Student: Which surface of the bacterial ribonuclease VapC does this nanobody cover?

Tutor: A mostly helical face with a few adjoining loop residues. All the structures and binding effects here come from computation, not measurement.

Student: Here is the target: MNKRILVDTSIWVEYFNRPESEYAQRLAEFLEMEAVCVTGIILAELLQGAKTDAEFELLRKNLKVLPLLKESEKTWEKVGKLSFELQRKGTVIPLTDCLIAVLAQENNCQVFTLHNHFTHVPQLEII

And the starting nanobody: QVQLQESGGGVVGPGGSLRLACAFSGRNQRLHTIAWFRQTPGEERDFVAAIVLINNGTSYGDFVEGRFTITRDNAKNTVNLQMNFLKPEDTADYYCAASRLIAGINNFQYWGQGTQVTVSS

Tutor: Numbering runs sequentially along each chain, without an antibody scheme. Each mutant is compared with the working design, the best so far.

Student: What's the likely effect of Gly57→Asp with Gly104→Val?

Tutor: Likely no real change in binding, so neither is kept. In CDR2, Gly57 only grazes target Lys61, whereas Asp57 rests against it and forms a salt bridge with target Lys64. In CDR3, Val104 presses on target Phe16, which glycine merely brushed. Binder Asn55 and Ser59 lose hydrogen bonds while Asp62 gains one, so gains and losses may cancel.

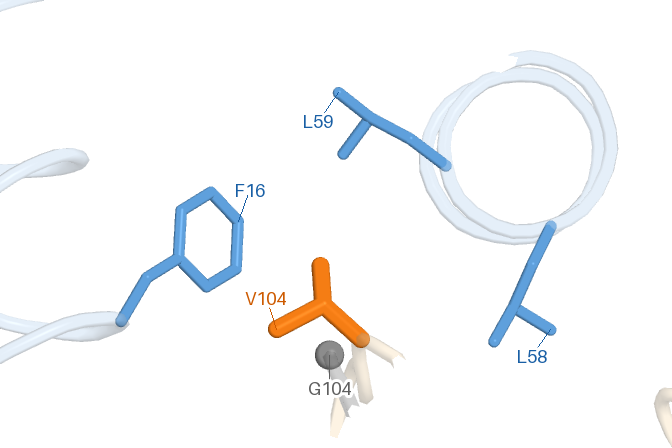
Gly104→Val beside target Phe16, Leu58 and Leu59, with the old residue gray, the new orange and the target blue. In every panel, a dashed line is a polar contact in that particular model; only those that persist from model to model count as bonds in the text.

Student: How does Ile102→Ser change affinity for the target?

Tutor: It probably lowers it sharply, and the edit is dropped. Ile102 in CDR3 lies against target Trp12, Phe16, Asn62, Val65 and Leu66, and its backbone hydrogen-bonds to Tyr15. The mutant cannot be placed reliably, but a small polar side chain presumably suits this largely hydrophobic patch poorly.

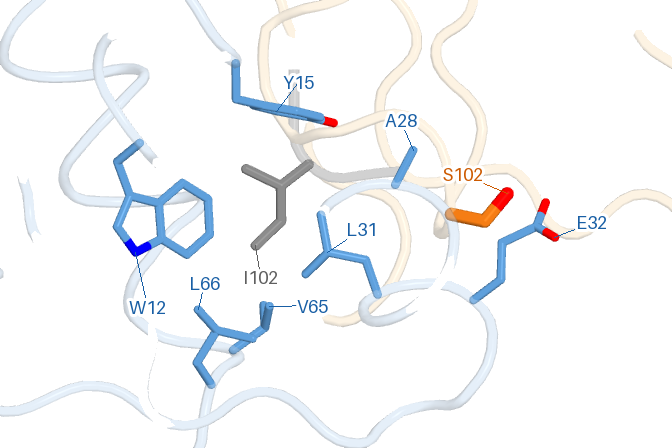
Ile102→Ser overlaid on the earlier pose, among target residues including Trp12, Tyr15, Val65 and Leu66.

Student: Is Gly104→Val alone worth pursuing for binding?

Tutor: No, it is predicted to bind worse, so glycine stays. Valine again reaches target Phe16, but binder Ile102 loses contact with Phe16 and Val65. The added bulk may unsettle the loop.

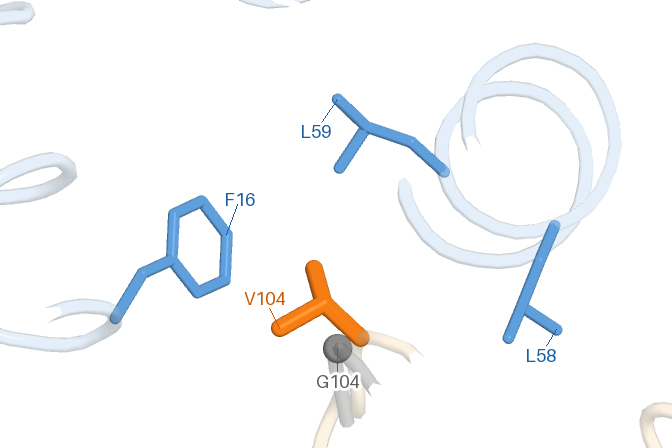
Gly104→Val with target Phe16, Leu58 and Leu59.

Student: What should I expect from Ile102→Val with Ile105→Arg?

Tutor: Likely a gain in binding, and this becomes the working design. The shorter Val102 gives up target Trp12 and Val65, picks up Leu31 and keeps its other contacts. Further along CDR3, Ile105 leaned on target Glu55, while Arg105 only skims Leu58. Binder Asp62 and Asn106 gain hydrogen bonds to the target backbone as Asn55 and Ser59 lose theirs. Neither edit can be credited separately.

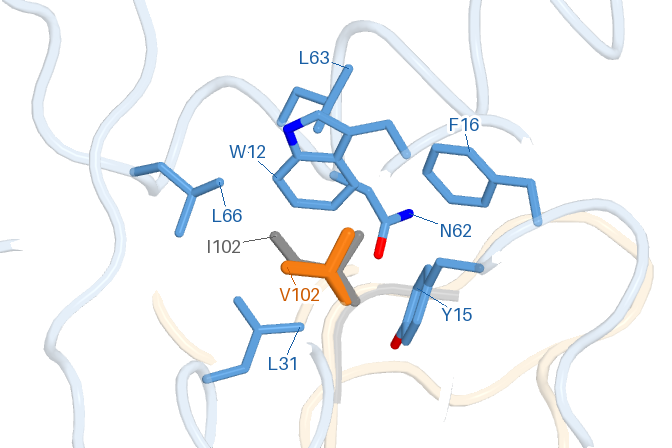
Ile102→Val amid target residues including Trp12, Phe16, Leu31 and Leu66.

Student: How do Thr33→Ile and Gly104→Lys change affinity?

Tutor: They probably lower it greatly, and both are discarded. Thr33 in CDR1 hydrogen-bonds to target Asn62, which isoleucine's side chain cannot do. Lys104 adds contact with target Phe16 and a salt bridge to Glu55, but binder Val102 leaves Leu66, and Asn107 loses its bond to target Tyr15. Either edit could be responsible.

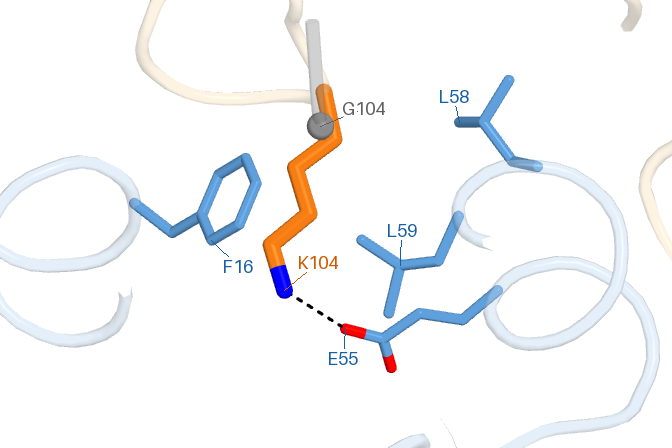
Gly104→Lys with target Phe16, Glu55, Leu58 and Leu59.

Student: Is Gly57→Asp worth pursuing by itself?

Tutor: Yes, it is predicted to bind better, and it is carried forward. Where glycine hardly reached target Lys61, aspartate lies against it and pairs with Lys64. A negative charge plausibly suits these two lysines, and Val104 may have masked that benefit earlier.

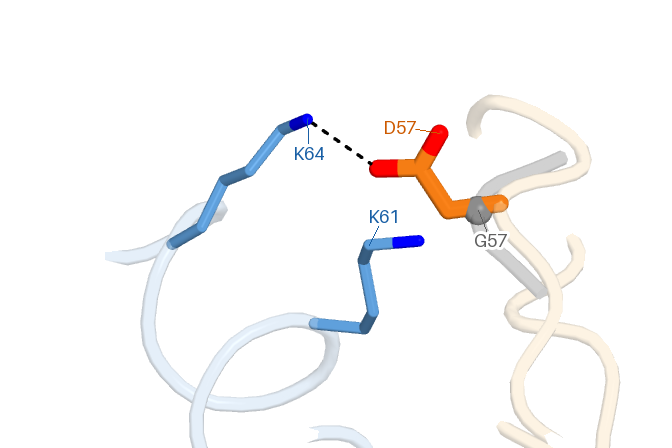
Gly57→Asp with target Lys61 and Lys64.

Student: What's the likely effect of His32→Leu with Leu101→Val?

Tutor: Likely a loss in binding, so the working design stands. His32 in CDR1 lightly touches target Asn62 and Val65, while Leu32 settles on Val65. In CDR3, Val101 keeps target Leu31 and Glu32 but no longer reaches Ala28. Binder Arg100 and Gln109 gain contacts with Glu32, and Val52 loses Asn62. These mixed changes don't clearly explain the loss.

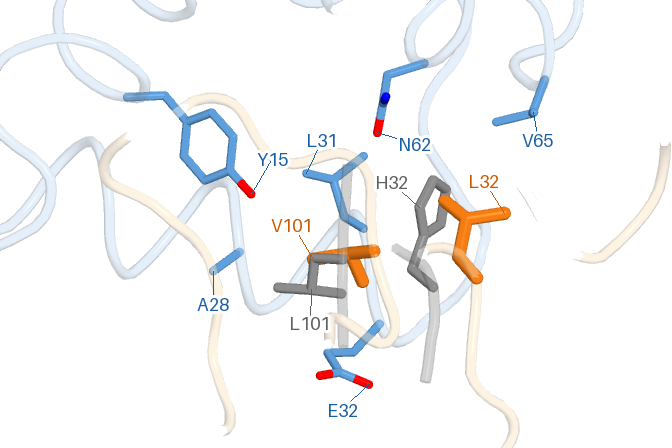
Leu101→Val and His32→Leu near target Ala28, Leu31, Glu32, Asn62 and Val65.

Student: How does Leu101→Val with Gln109→Lys change affinity?

Tutor: It probably raises it, and both edits join the working design. Val101 again lets go of target Ala28, while binder Arg100 now lies against Glu32 and Val102 reaches Trp12. Position 109 in CDR3 has no lasting target contact before or after. Valine may let its neighbours seat better, though the contacts cannot tell us what lysine contributes.

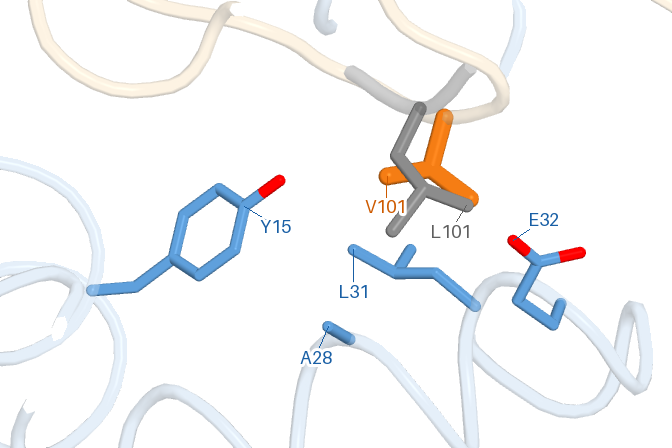
Leu101→Val with target Tyr15, Ala28, Leu31 and Glu32.

Student: Is the mutant with Val101→Leu and Val102→Ile worth pursuing?

Tutor: No, it is expected to bind far worse, so both valines stay. Leu101 regains target Ala28, but Ile102 lacks valine's contact with Leu31. Binder Arg100 also stops nestling against target Glu32, and Asn106 against Pro19. Since Arg105 and Lys109 are still present, at least one valine appears to matter, perhaps because larger residues crowd the loop.

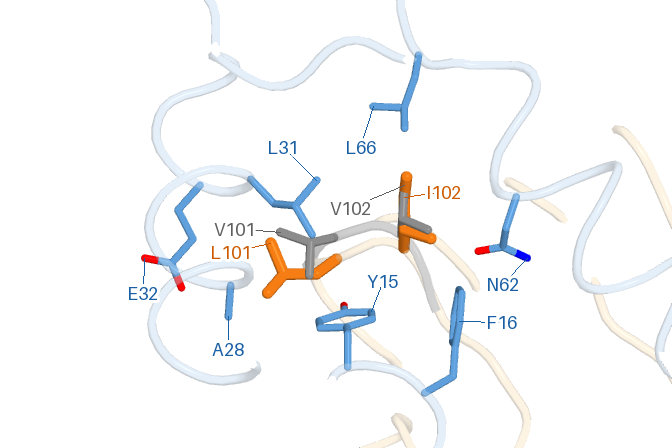
Val101→Leu and Val102→Ile near target Phe16, Ala28, Leu31, Glu32 and Leu66.

Student: What are Thr58→Val and Ala103→Pro likely to do?

Tutor: Likely cause a large loss in binding, and neither is kept. Position 58 in CDR2 retains its backbone hydrogen bond to target Lys61. Pro103 in CDR3 touches target Asn62 but loses alanine's backbone bond to it, and binder Val102 slips off Phe16. Proline's rigid ring and missing amide hydrogen are plausible causes, though this pair doesn't isolate them.

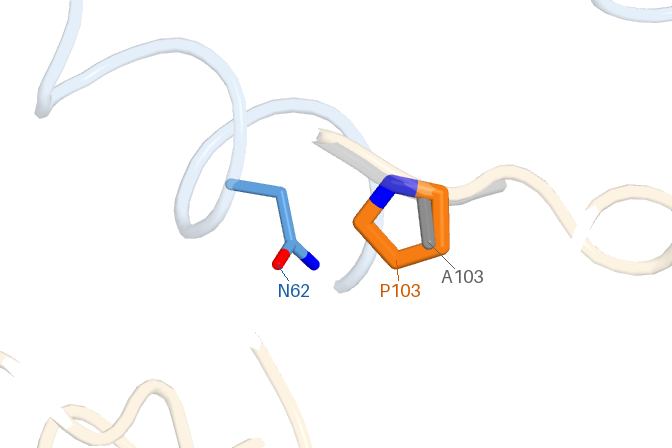
Ala103→Pro beside target Asn62.

Student: How does Thr58→Ala change affinity?

Tutor: It probably leaves it about the same, so threonine remains. The bond to target Lys61 survives, as it comes from the binder's backbone. Threonine's hydroxyl seems to add little.

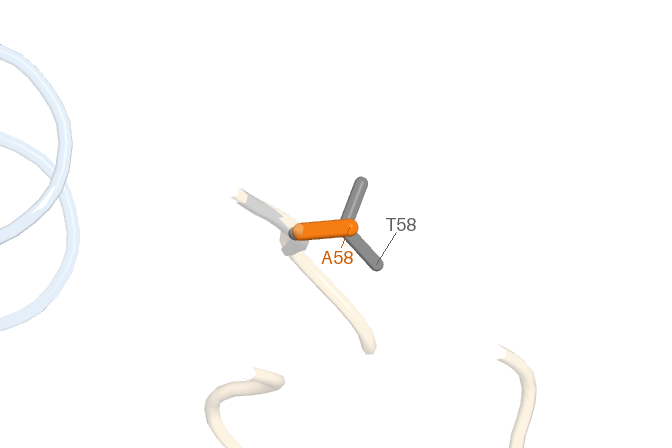
Thr58→Ala, with no target residue near enough to be drawn.

Student: Is Ser59→His worth pursuing for binding?

Tutor: No, its modelled binding is much weaker, and it is set aside. Ser59 in CDR2 sits against target Glu57, and histidine reaches Leu58 as well. However, binder Val52, Asp62 and Arg100 lose their packing against target Asn62, Ala54 and Glu32, respectively. Such scattered losses suggest that the ring shifts the whole nanobody.

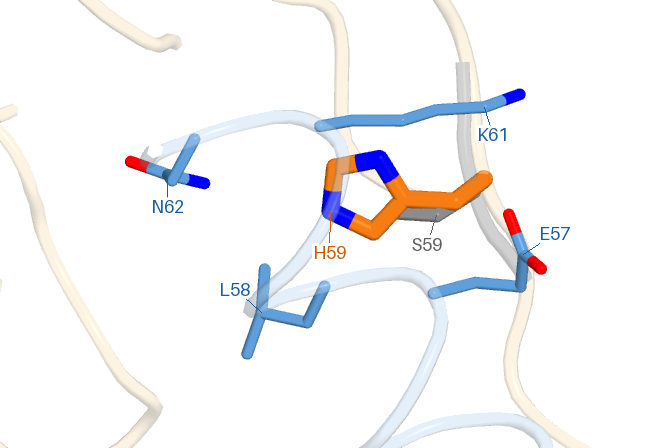
Ser59→His with target Glu57, Leu58, Lys61 and Asn62.

Student: What's the likely effect of Thr58→Tyr with Val101→Met?

Tutor: Likely a steep loss in binding, so neither is adopted. Tyr58 loses the backbone bond to target Lys61 that valine and alanine preserved. Met101 trades target Glu32 for Ala28, and binder Val102 leaves Trp12, although Asn107 gains Phe16. Extra bulk at either site could be the cause.

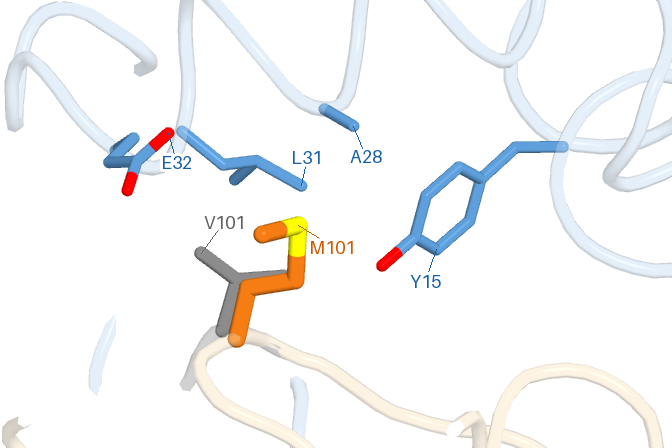
Val101→Met with target Tyr15, Ala28, Leu31 and Glu32.

Student: How do Ser59→Met and Asn107→Leu change affinity?

Tutor: They probably reduce it severely, and both are dropped. Ser59 touches target Glu57, while Asn107 in CDR3 rests on target Tyr15 and hydrogen-bonds to its backbone. The mutant's placement is too uncertain to describe new contacts. Leucine's side chain cannot make that bond, and methionine may be too large.

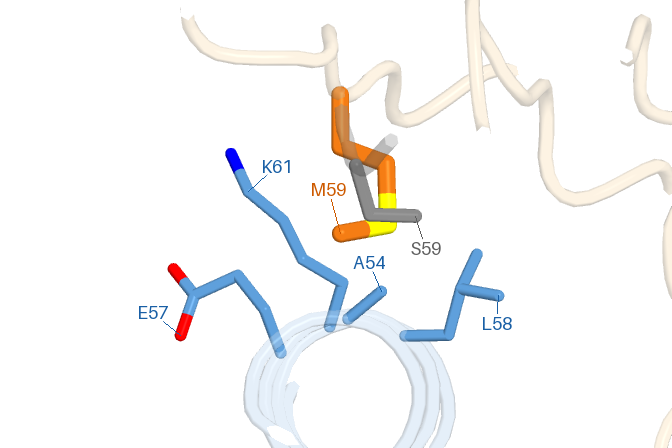
Ser59→Met with target Ala54, Glu57, Leu58 and Lys61.

Student: Is the Asn107→Lys mutant worth pursuing?

Tutor: No, it is predicted to bind far worse, so asparagine stays. Lysine lies along target Tyr15 and Phe16 without bonding to the Tyr15 backbone. Binder Asn106 also loses its bond to Phe16 and its contact with Pro19, and Val102 loses Phe16. New links from binder His32 to Asn62 and Arg105 to Glu55 apparently cannot compensate.

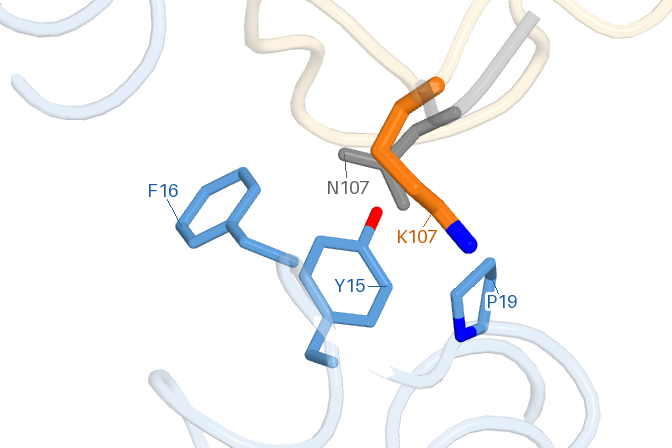
Asn107→Lys with target Tyr15, Phe16 and Pro19.

Student: Which design comes out best overall?

Tutor: The one carrying Gly57→Asp, Leu101→Val, Ile102→Val, Ile105→Arg and Gln109→Lys. It is predicted to bind far better than the start, with a confidently modelled interface: QVQLQESGGGVVGPGGSLRLACAFSGRNQRLHTIAWFRQTPGEERDFVAAIVLINNDTSYGDFVEGRFTITRDNAKNTVNLQMNFLKPEDTADYYCAASRVVAGRNNFKYWGQGTQVTVSS

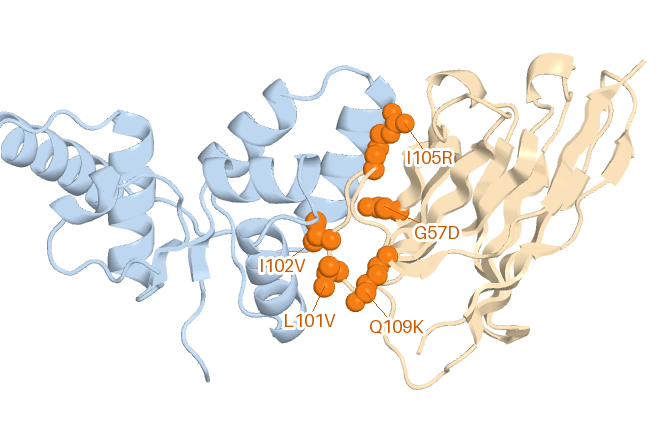
The final complex, with the target pale blue, the binder pale orange and the changed side chains as orange spheres.

Student: So what does this target want from a binder?

Tutor: The predictions favor compact hydrophobic residues at binder positions 101 and 102, the latter covering target Trp12, Phe16, Leu31 and Leu66. Around them, they favor complementary charges, with binder Asp57 facing Lys64 and Arg100 facing Glu32. They also favor keeping the hydrogen bonds from binder Thr33 and the Ala103 backbone to target Asn62, and from Asn106 and Asn107 to the target backbone.

Binder positions 59 and 104 seem best left small. Serine at 102 and lysine at 107 are disfavored, as are proline at 103 and bulky residues at 58 or 101, though those appear only in paired edits. An added contact is not expected to help if it displaces the ones around it.